The starting design was a 118-residue nanobody directed at a methylated-DNA-[protein]-cysteine S-methyltransferase DNA binding domain-containing protein from Cyanophyceae. It sat against a largely helical surface, using CDR2, CDR3 and part of its framework. All structures and binding outcomes described here were computed, not measured.

Target sequence: MAKSAAFARIKSQVLTLTYSIPVGRVSTYRSLGEHLDVMPRHVAYILTTLKEEEKADLPWYRVVSDNGAVSAPNPVKAKAQMELLAAEGVAIGPQKTILNFAAIFVAAPDLASGIPPQKRSHPAPELSD

Starting nanobody: QVQLQESGGGLVQAGGSLRLSCAGSGRLFELTALAWFRQAPGKEREFVSSIRRKGNEPVYRDSVKGRFTIARDNAANAVYLQMNSLKPEDTAVYYCAALSIALAEAYWGQGTQVTVSS

The two are predicted to dock like this:
Amino acid sequence: MAKSAAFARIKSQVLTLTYSIPVGRVSTYRSLGEHLDVMPRHVAYILTTLKEEEKADLPWYRVVSDNGAVSAPNPVKAKAQMELLAAEGVAIGPQKTILNFAAIFVAAPDLASGIPPQKRSHPAPELSD
Amino acid sequence: QVQLQESGGGLVQAGGSLRLSCAGSGRLFELTALAWFRQAPGKEREFVSSIRRKGNEPVYRDSVKGRFTIARDNAANAVYLQMNSLKPEDTAVYYCAALSIALAEAYWGQGTQVTVSS
Repeated sequence: MAKSAAFARIKSQVLTLTYSIPVGRVSTYRSLGEHLDVMPRHVAYILTTLKEEEKADLPWYRVVSDNGAVSAPNPVKAKAQMELLAAEGVAIGPQKTILNFAAIFVAAPDLASGIPPQKRSHPAPELSD
Repeated sequence: QVQLQESGGGLVQAGGSLRLSCAGSGRLFELTALAWFRQAPGKEREFVSSIRRKGNEPVYRDSVKGRFTIARDNAANAVYLQMNSLKPEDTAVYYCAALSIALAEAYWGQGTQVTVSS
């Protein structure tokens, strides 16, 4: 019960933040997680488990790991993420890392999402999946 | 599955123009983005231009801005690259790509050769 309500709220906020990342820019699972007071792996879980209809036009590929690392769990999806980023003019090096990461990174507080930073005093969702 | 076929390549003098076409099979052109990449001998494949389904916001690599124009025709299931003011450094095999956000997949054509003589 609490898991369902809290998870649904966090998912909606992750999607809203992700939609606000501009073309050719990126953010990280950690930056989104810190903004929402959830673990970065919960953000990654939400973005990697979306249904096909939920992913239409959602720029999930603009959310990367720390320091611009592309670390999707499936090699096919990691390759697609890099190609989607490249098609927005993002240069990716041979180690699957964005070459100009500092120049294109947008921290979650700087996104035009309308979602304020969340307090860490609130309990995290009970599910870790 | 999506199949892509490029055409319109050839030999042209520096300063000339070419128009590349990419015809697709299947409906994947309706899902995400269409792009052109190119690869010169001995070099990595590099991004040239893209156009997304939503927003219709073309993206270009800096070295082709103002010279190349990408266009998408959804009814014809095709994407085009108009290349003007061609330079010898534009010589490469040009690849069409279809990129699916929803499927996390990329589909590639076989390429068309563009050769710009000085």

Residues are numbered sequentially along each chain, not by an antibody scheme. In CDR2, Ser50 hydrogen-bonded to the backbone of target Ala87, and Arg53 formed a salt bridge with target Asp57. In CDR3, Ile101 and Ala102 made backbone hydrogen bonds to target Trp60 and Lys55, respectively. Framework residues Phe47 and Trp108 rested on the target helix bearing Glu83, Ala86 and Ala87.

## Mutant 1

Together, S50F, R53N and K54N were predicted to weaken binding greatly. No reliable pose emerged, so the cause could only be inferred: phenylalanine may have crowded target Ala87, while Asn53 lacked the charge for a salt bridge with target Asp57.

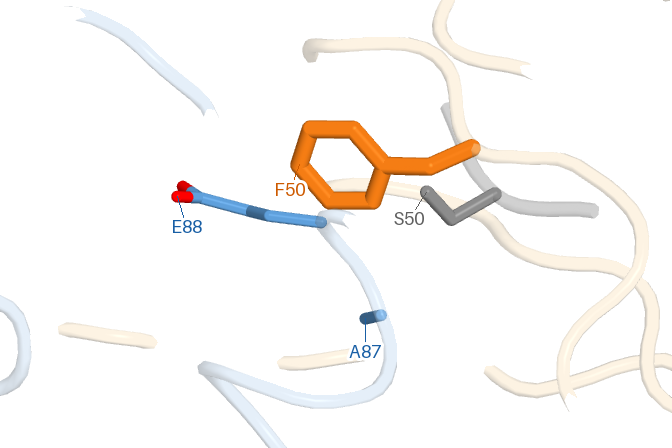
S50F near target Ala87 and Glu88, with the old side chain gray, the new one orange and target residues blue. Throughout, dashed lines are the polar contacts of just the one model drawn; some don't hold up in repeat predictions, and the text doesn't count them.

## Mutant 2

With K54Y, A102E and A104M, predicted affinity fell far below that of the starting design, and the nanobody's placement became uncertain. Both alanines had lain against the target around Lys55 and Trp60, where these longer side chains may have fitted poorly.

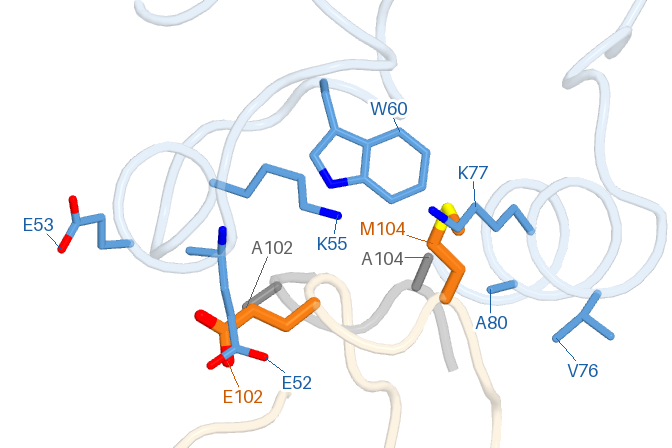
A104M and A102E, overlaid on the earlier pose, near target Lys55, Trp60 and Lys77.

## Mutant 3

The single CDR1 replacement T32N raised predicted affinity and became the running best. Threonine had made no stable contact, whereas asparagine hydrogen-bonded to target Asp57 and the backbone of target Ala56. Its amide, reaching farther than threonine's hydroxyl, probably brought these partners within range.

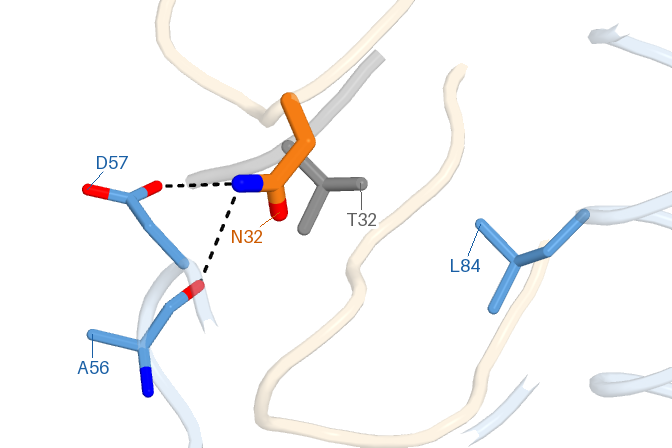
T32N beside target Ala56 and Asp57.

## Mutant 4

S50Y made a much poorer predicted binder than the running best, with no dependable pose. Serine had nestled against target Ala87 and bonded to its backbone. Tyrosine also carries a hydroxyl, but its ring presumably needed more room than the site offered.

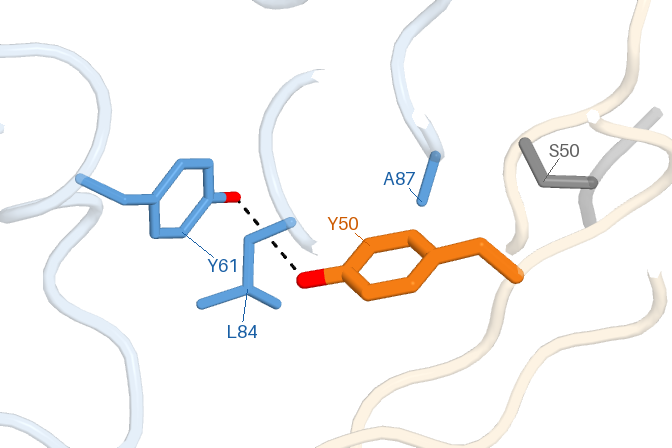
S50Y near target Tyr61, Leu84 and Ala87.

## Mutant 5

N32L sharply lowered predicted affinity and left the pose unresolved. Leucine resembles asparagine in size, but its side chain cannot hydrogen-bond to target Ala56 or Asp57, suggesting that polarity was what mattered here.

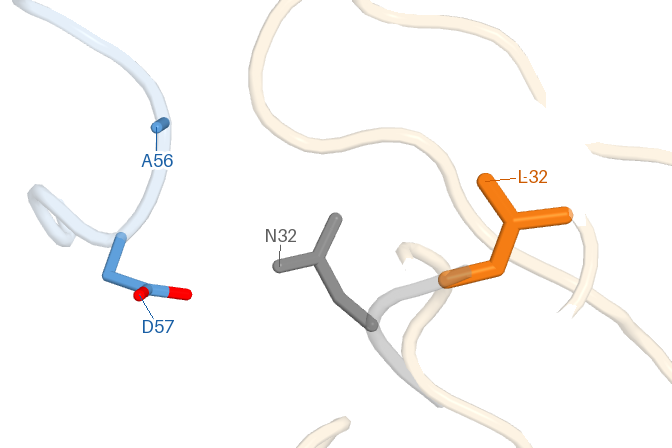
N32L beside target Ala56 and Asp57.

## Mutant 6

The combination of L28M, R52F and G55D came out ahead in the prediction, and all three were carried forward. Arg52 had touched target Val23; Phe52 instead lay against target Ala87 and Glu88. Binder Ile101 also gained contact with target Leu84, although binder Lys54 lost a salt bridge to Asp57 and binder Val59 its packing against Glu88. Since Met28 and Asp55 made no lasting contacts, aromatic packing was a plausible explanation, though it was not tested alone.

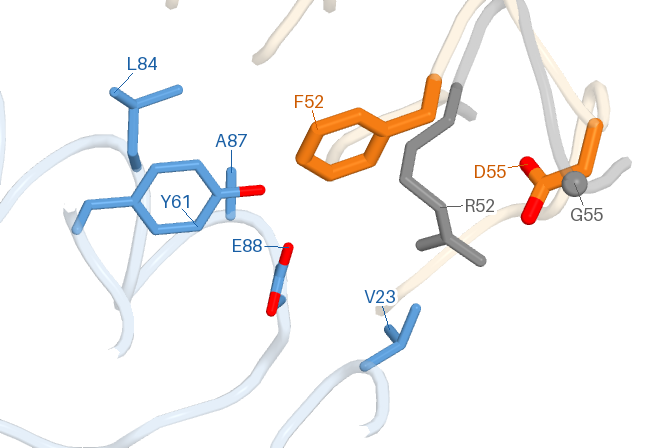
R52F and G55D with target Val23, Ala87 and Glu88.

## Mutant 7

F52Y, A104E and E105K together were predicted to weaken binding markedly. Tyr52 hydrogen-bonded to target Tyr61 and Glu88, and Glu104 formed salt bridges with target Lys55 and Lys77. However, packing was lost between binder residue 52 and Ala87, binder Ile101 and Leu84, and framework Phe37 and Trp108 and target Glu83. The new polar bonds may not have repaid those losses.

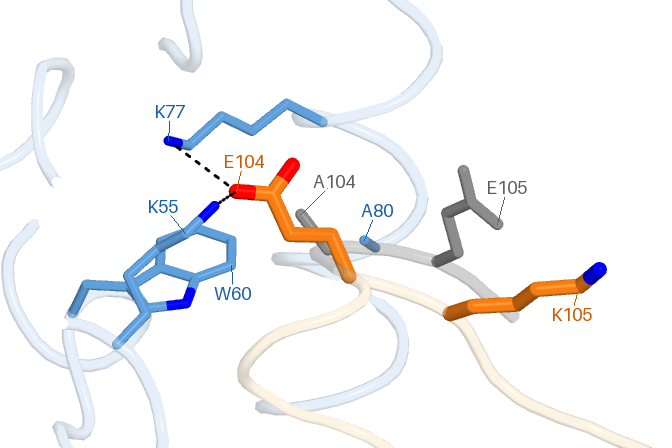
A104E and E105K near target Lys55, Trp60, Lys77 and Ala80.

## Mutant 8

Predicted affinity was lower with N32D, A33I and A104E. The nanobody adopted a different pose, with its Glu104 against target Arg9 and Ser12. Binder residue 32 lost its hydrogen bond to target Asp57, possibly because the two aspartates repelled each other.

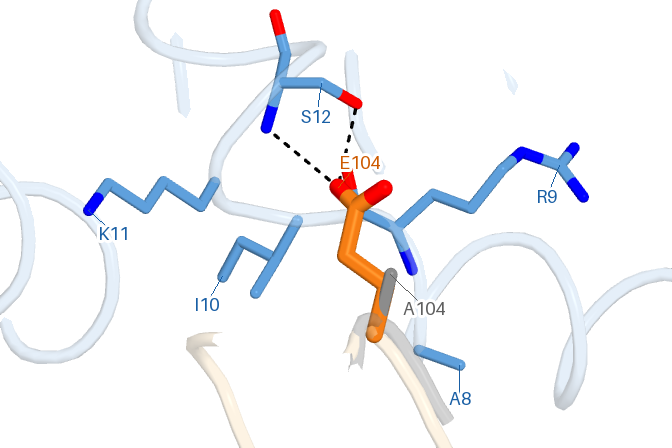
A104E near target Arg9 and Ser12, with the old binder overlaid on the new pose.

## Mutant 9

The mutant carrying L99E, L103F and A106N came out far behind in the prediction and could not be placed reliably. Leu99 had rested on target Glu83 and Leu84, so glutamate there would probably have traded hydrophobic contact for charge repulsion.

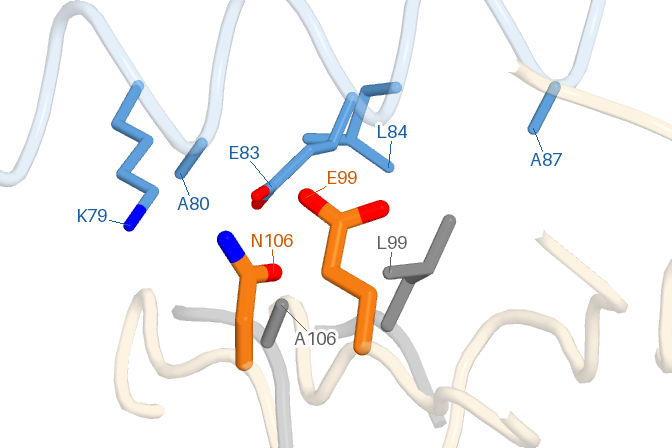
L99E and A106N, overlaid on the earlier pose, near target Ala80, Glu83 and Leu84.

## Mutant 10

With S50M, F52L and I101T, predicted affinity fell steeply, and no convincing pose was found. All three altered interface positions. Methionine lacked the hydroxyl that could bond to target Ala87 and, like the earlier replacements of binder Ser50, may have been too large.

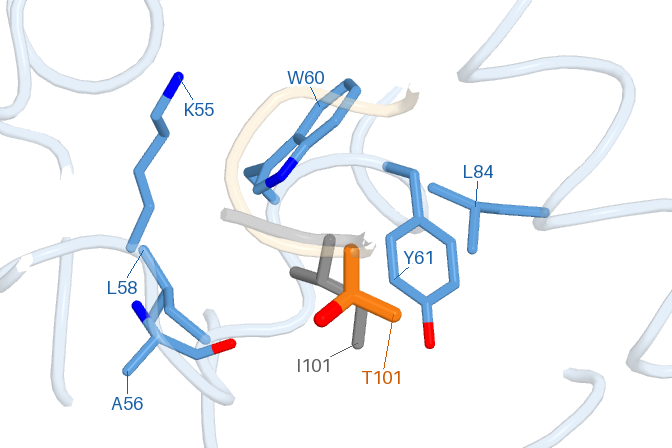
I101T, overlaid on the earlier pose, near target Trp60, Tyr61 and Leu84.

## Mutant 11

F52Y, A102W and L103R gave a far poorer predicted binder, without a trustworthy pose. Tryptophan might have disturbed the backbone bond from binder residue 102 to target Lys55, but its effect could not be separated from those of the other replacements.

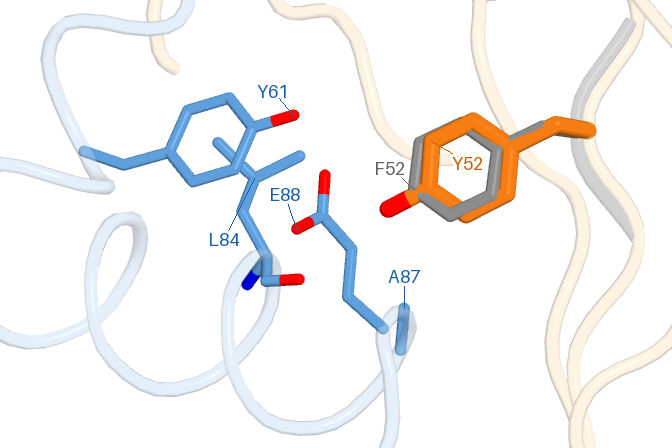
F52Y, overlaid on the earlier pose, near target Tyr61, Ala87 and Glu88.

## Mutant 12

Predicted affinity was much lower after V59I, I101Q and A104D, and the binding geometry was uncertain. Ile101 had lain against target Tyr61 and Leu84, a hydrophobic patch that probably suited glutamine less well.

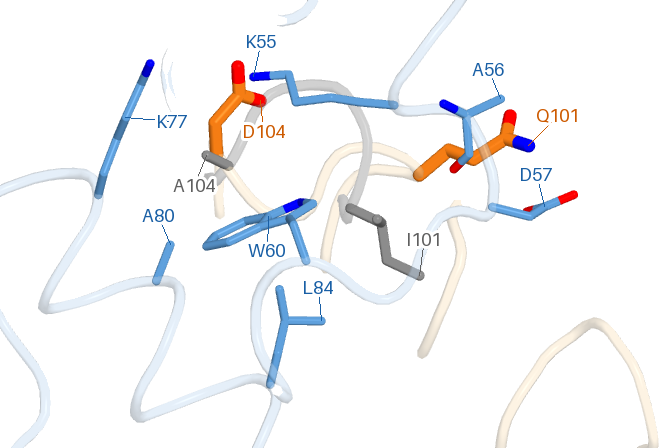
I101Q and A104D, overlaid on the earlier pose, near target Lys55, Trp60, Lys77 and Leu84.

## Mutant 13

E57R, A104E and E105K were predicted to strengthen binding, and this mutant became the running best. Glu104 kept alanine's contacts with target Trp60 and Lys77 while adding salt bridges to target Lys55 and Lys77, the likeliest source of the gain. Arg57 made no persistent contact, and Lys105 only grazed target Ala80. Mutant 7 had shared A104E and E105K, which cast suspicion on its F52Y, although an indirect benefit from E57R remained possible.

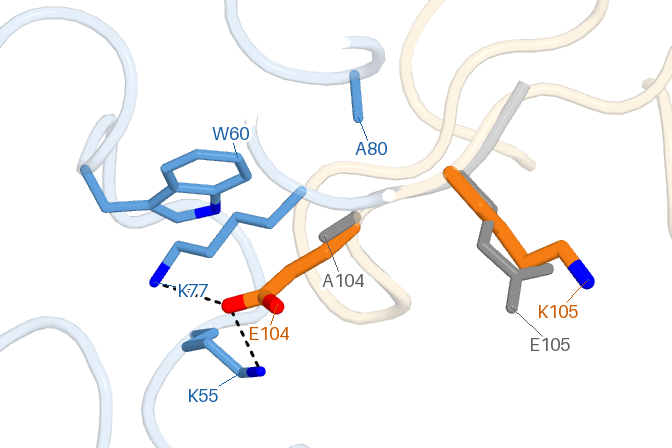
A104E and E105K near target Lys55, Trp60, Lys77 and Ala80.

## Mutant 14

F52L, I101T and E104A together lowered predicted affinity. Ala104 gave up the salt bridges, Leu52 lacked phenylalanine's contact with target Ala87, and binder Asn32 lost its bond to Asp57. New hydrogen bonds from Thr101 to the target backbone at Lys55 and Ala56, and a salt bridge from binder Arg53 to Asp57, apparently did not compensate.

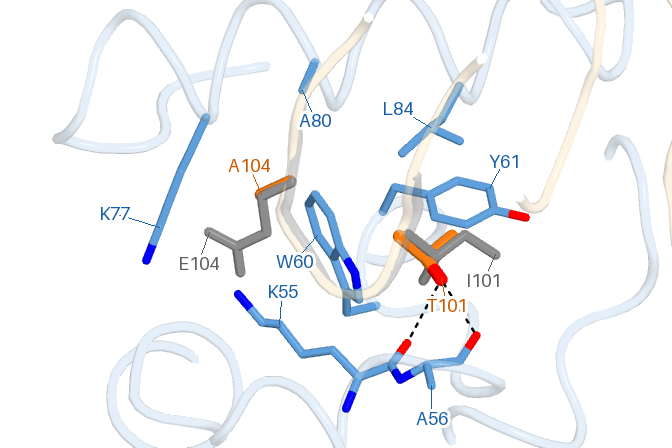
I101T and E104A near target Lys55, Ala56, Trp60 and Lys77.

## Mutant 15

F29Y, A33I and L103R left predicted affinity essentially unchanged and were not retained. Tyr29 made no stable contact, Ile33 only brushed the target, and Arg103 touched target Glu52 more lightly than leucine had. New packing elsewhere may have offset losses such as the salt bridge from framework Arg45 to target Glu83.

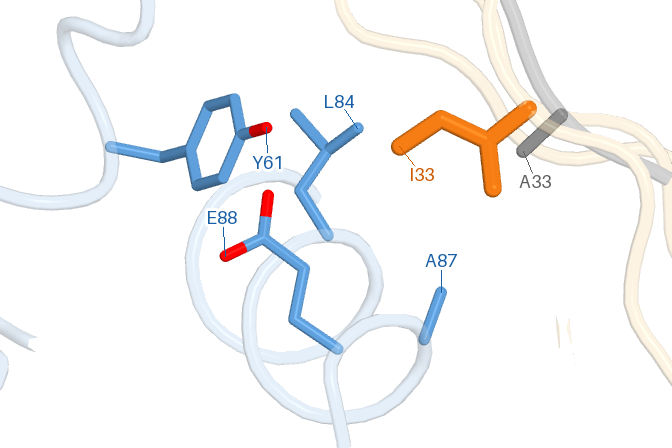
A33I near target Tyr61, Leu84 and Ala87.

## The final design

Mutant 13 was the best overall, with predicted affinity far higher than at the start. It carried L28M, T32N, R52F, G55D, E57R, A104E and E105K.

Final nanobody: QVQLQESGGGLVQAGGSLRLSCAGSGRMFELNALAWFRQAPGKEREFVSSIFRKDNRPVYRDSVKGRFTIARDNAANAVYLQMNSLKPEDTAVYYCAALSIALEKAYWGQGTQVTVSS

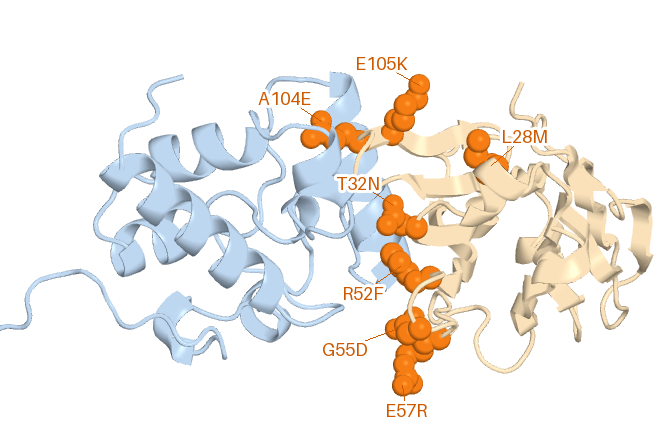
The final complex, with the target pale blue, the binder pale orange and side chains that differ from the start as orange spheres.

Against this target, the predictions favored hydrophobic side chains at binder Phe52, Leu99 and Ile101, supported by framework Phe37, Phe47 and Trp108, covering target Tyr61 and the helix from Glu83 to Glu88. Around these, they favored well-matched polar groups: an amide at binder position 32 for target Ala56 and Asp57, a small hydroxyl at 50 for target Ala87, glutamate at 104 for target Lys55 and Lys77, and backbone hydrogen bonds from 101 and 102.

The clearest things to avoid were bulk at binder position 50 and a nonpolar side chain at 32. Evidence against tyrosine at 52, an acid at 99, polar residues at 101 and large residues at 102 was less direct, because each appeared only alongside other replacements.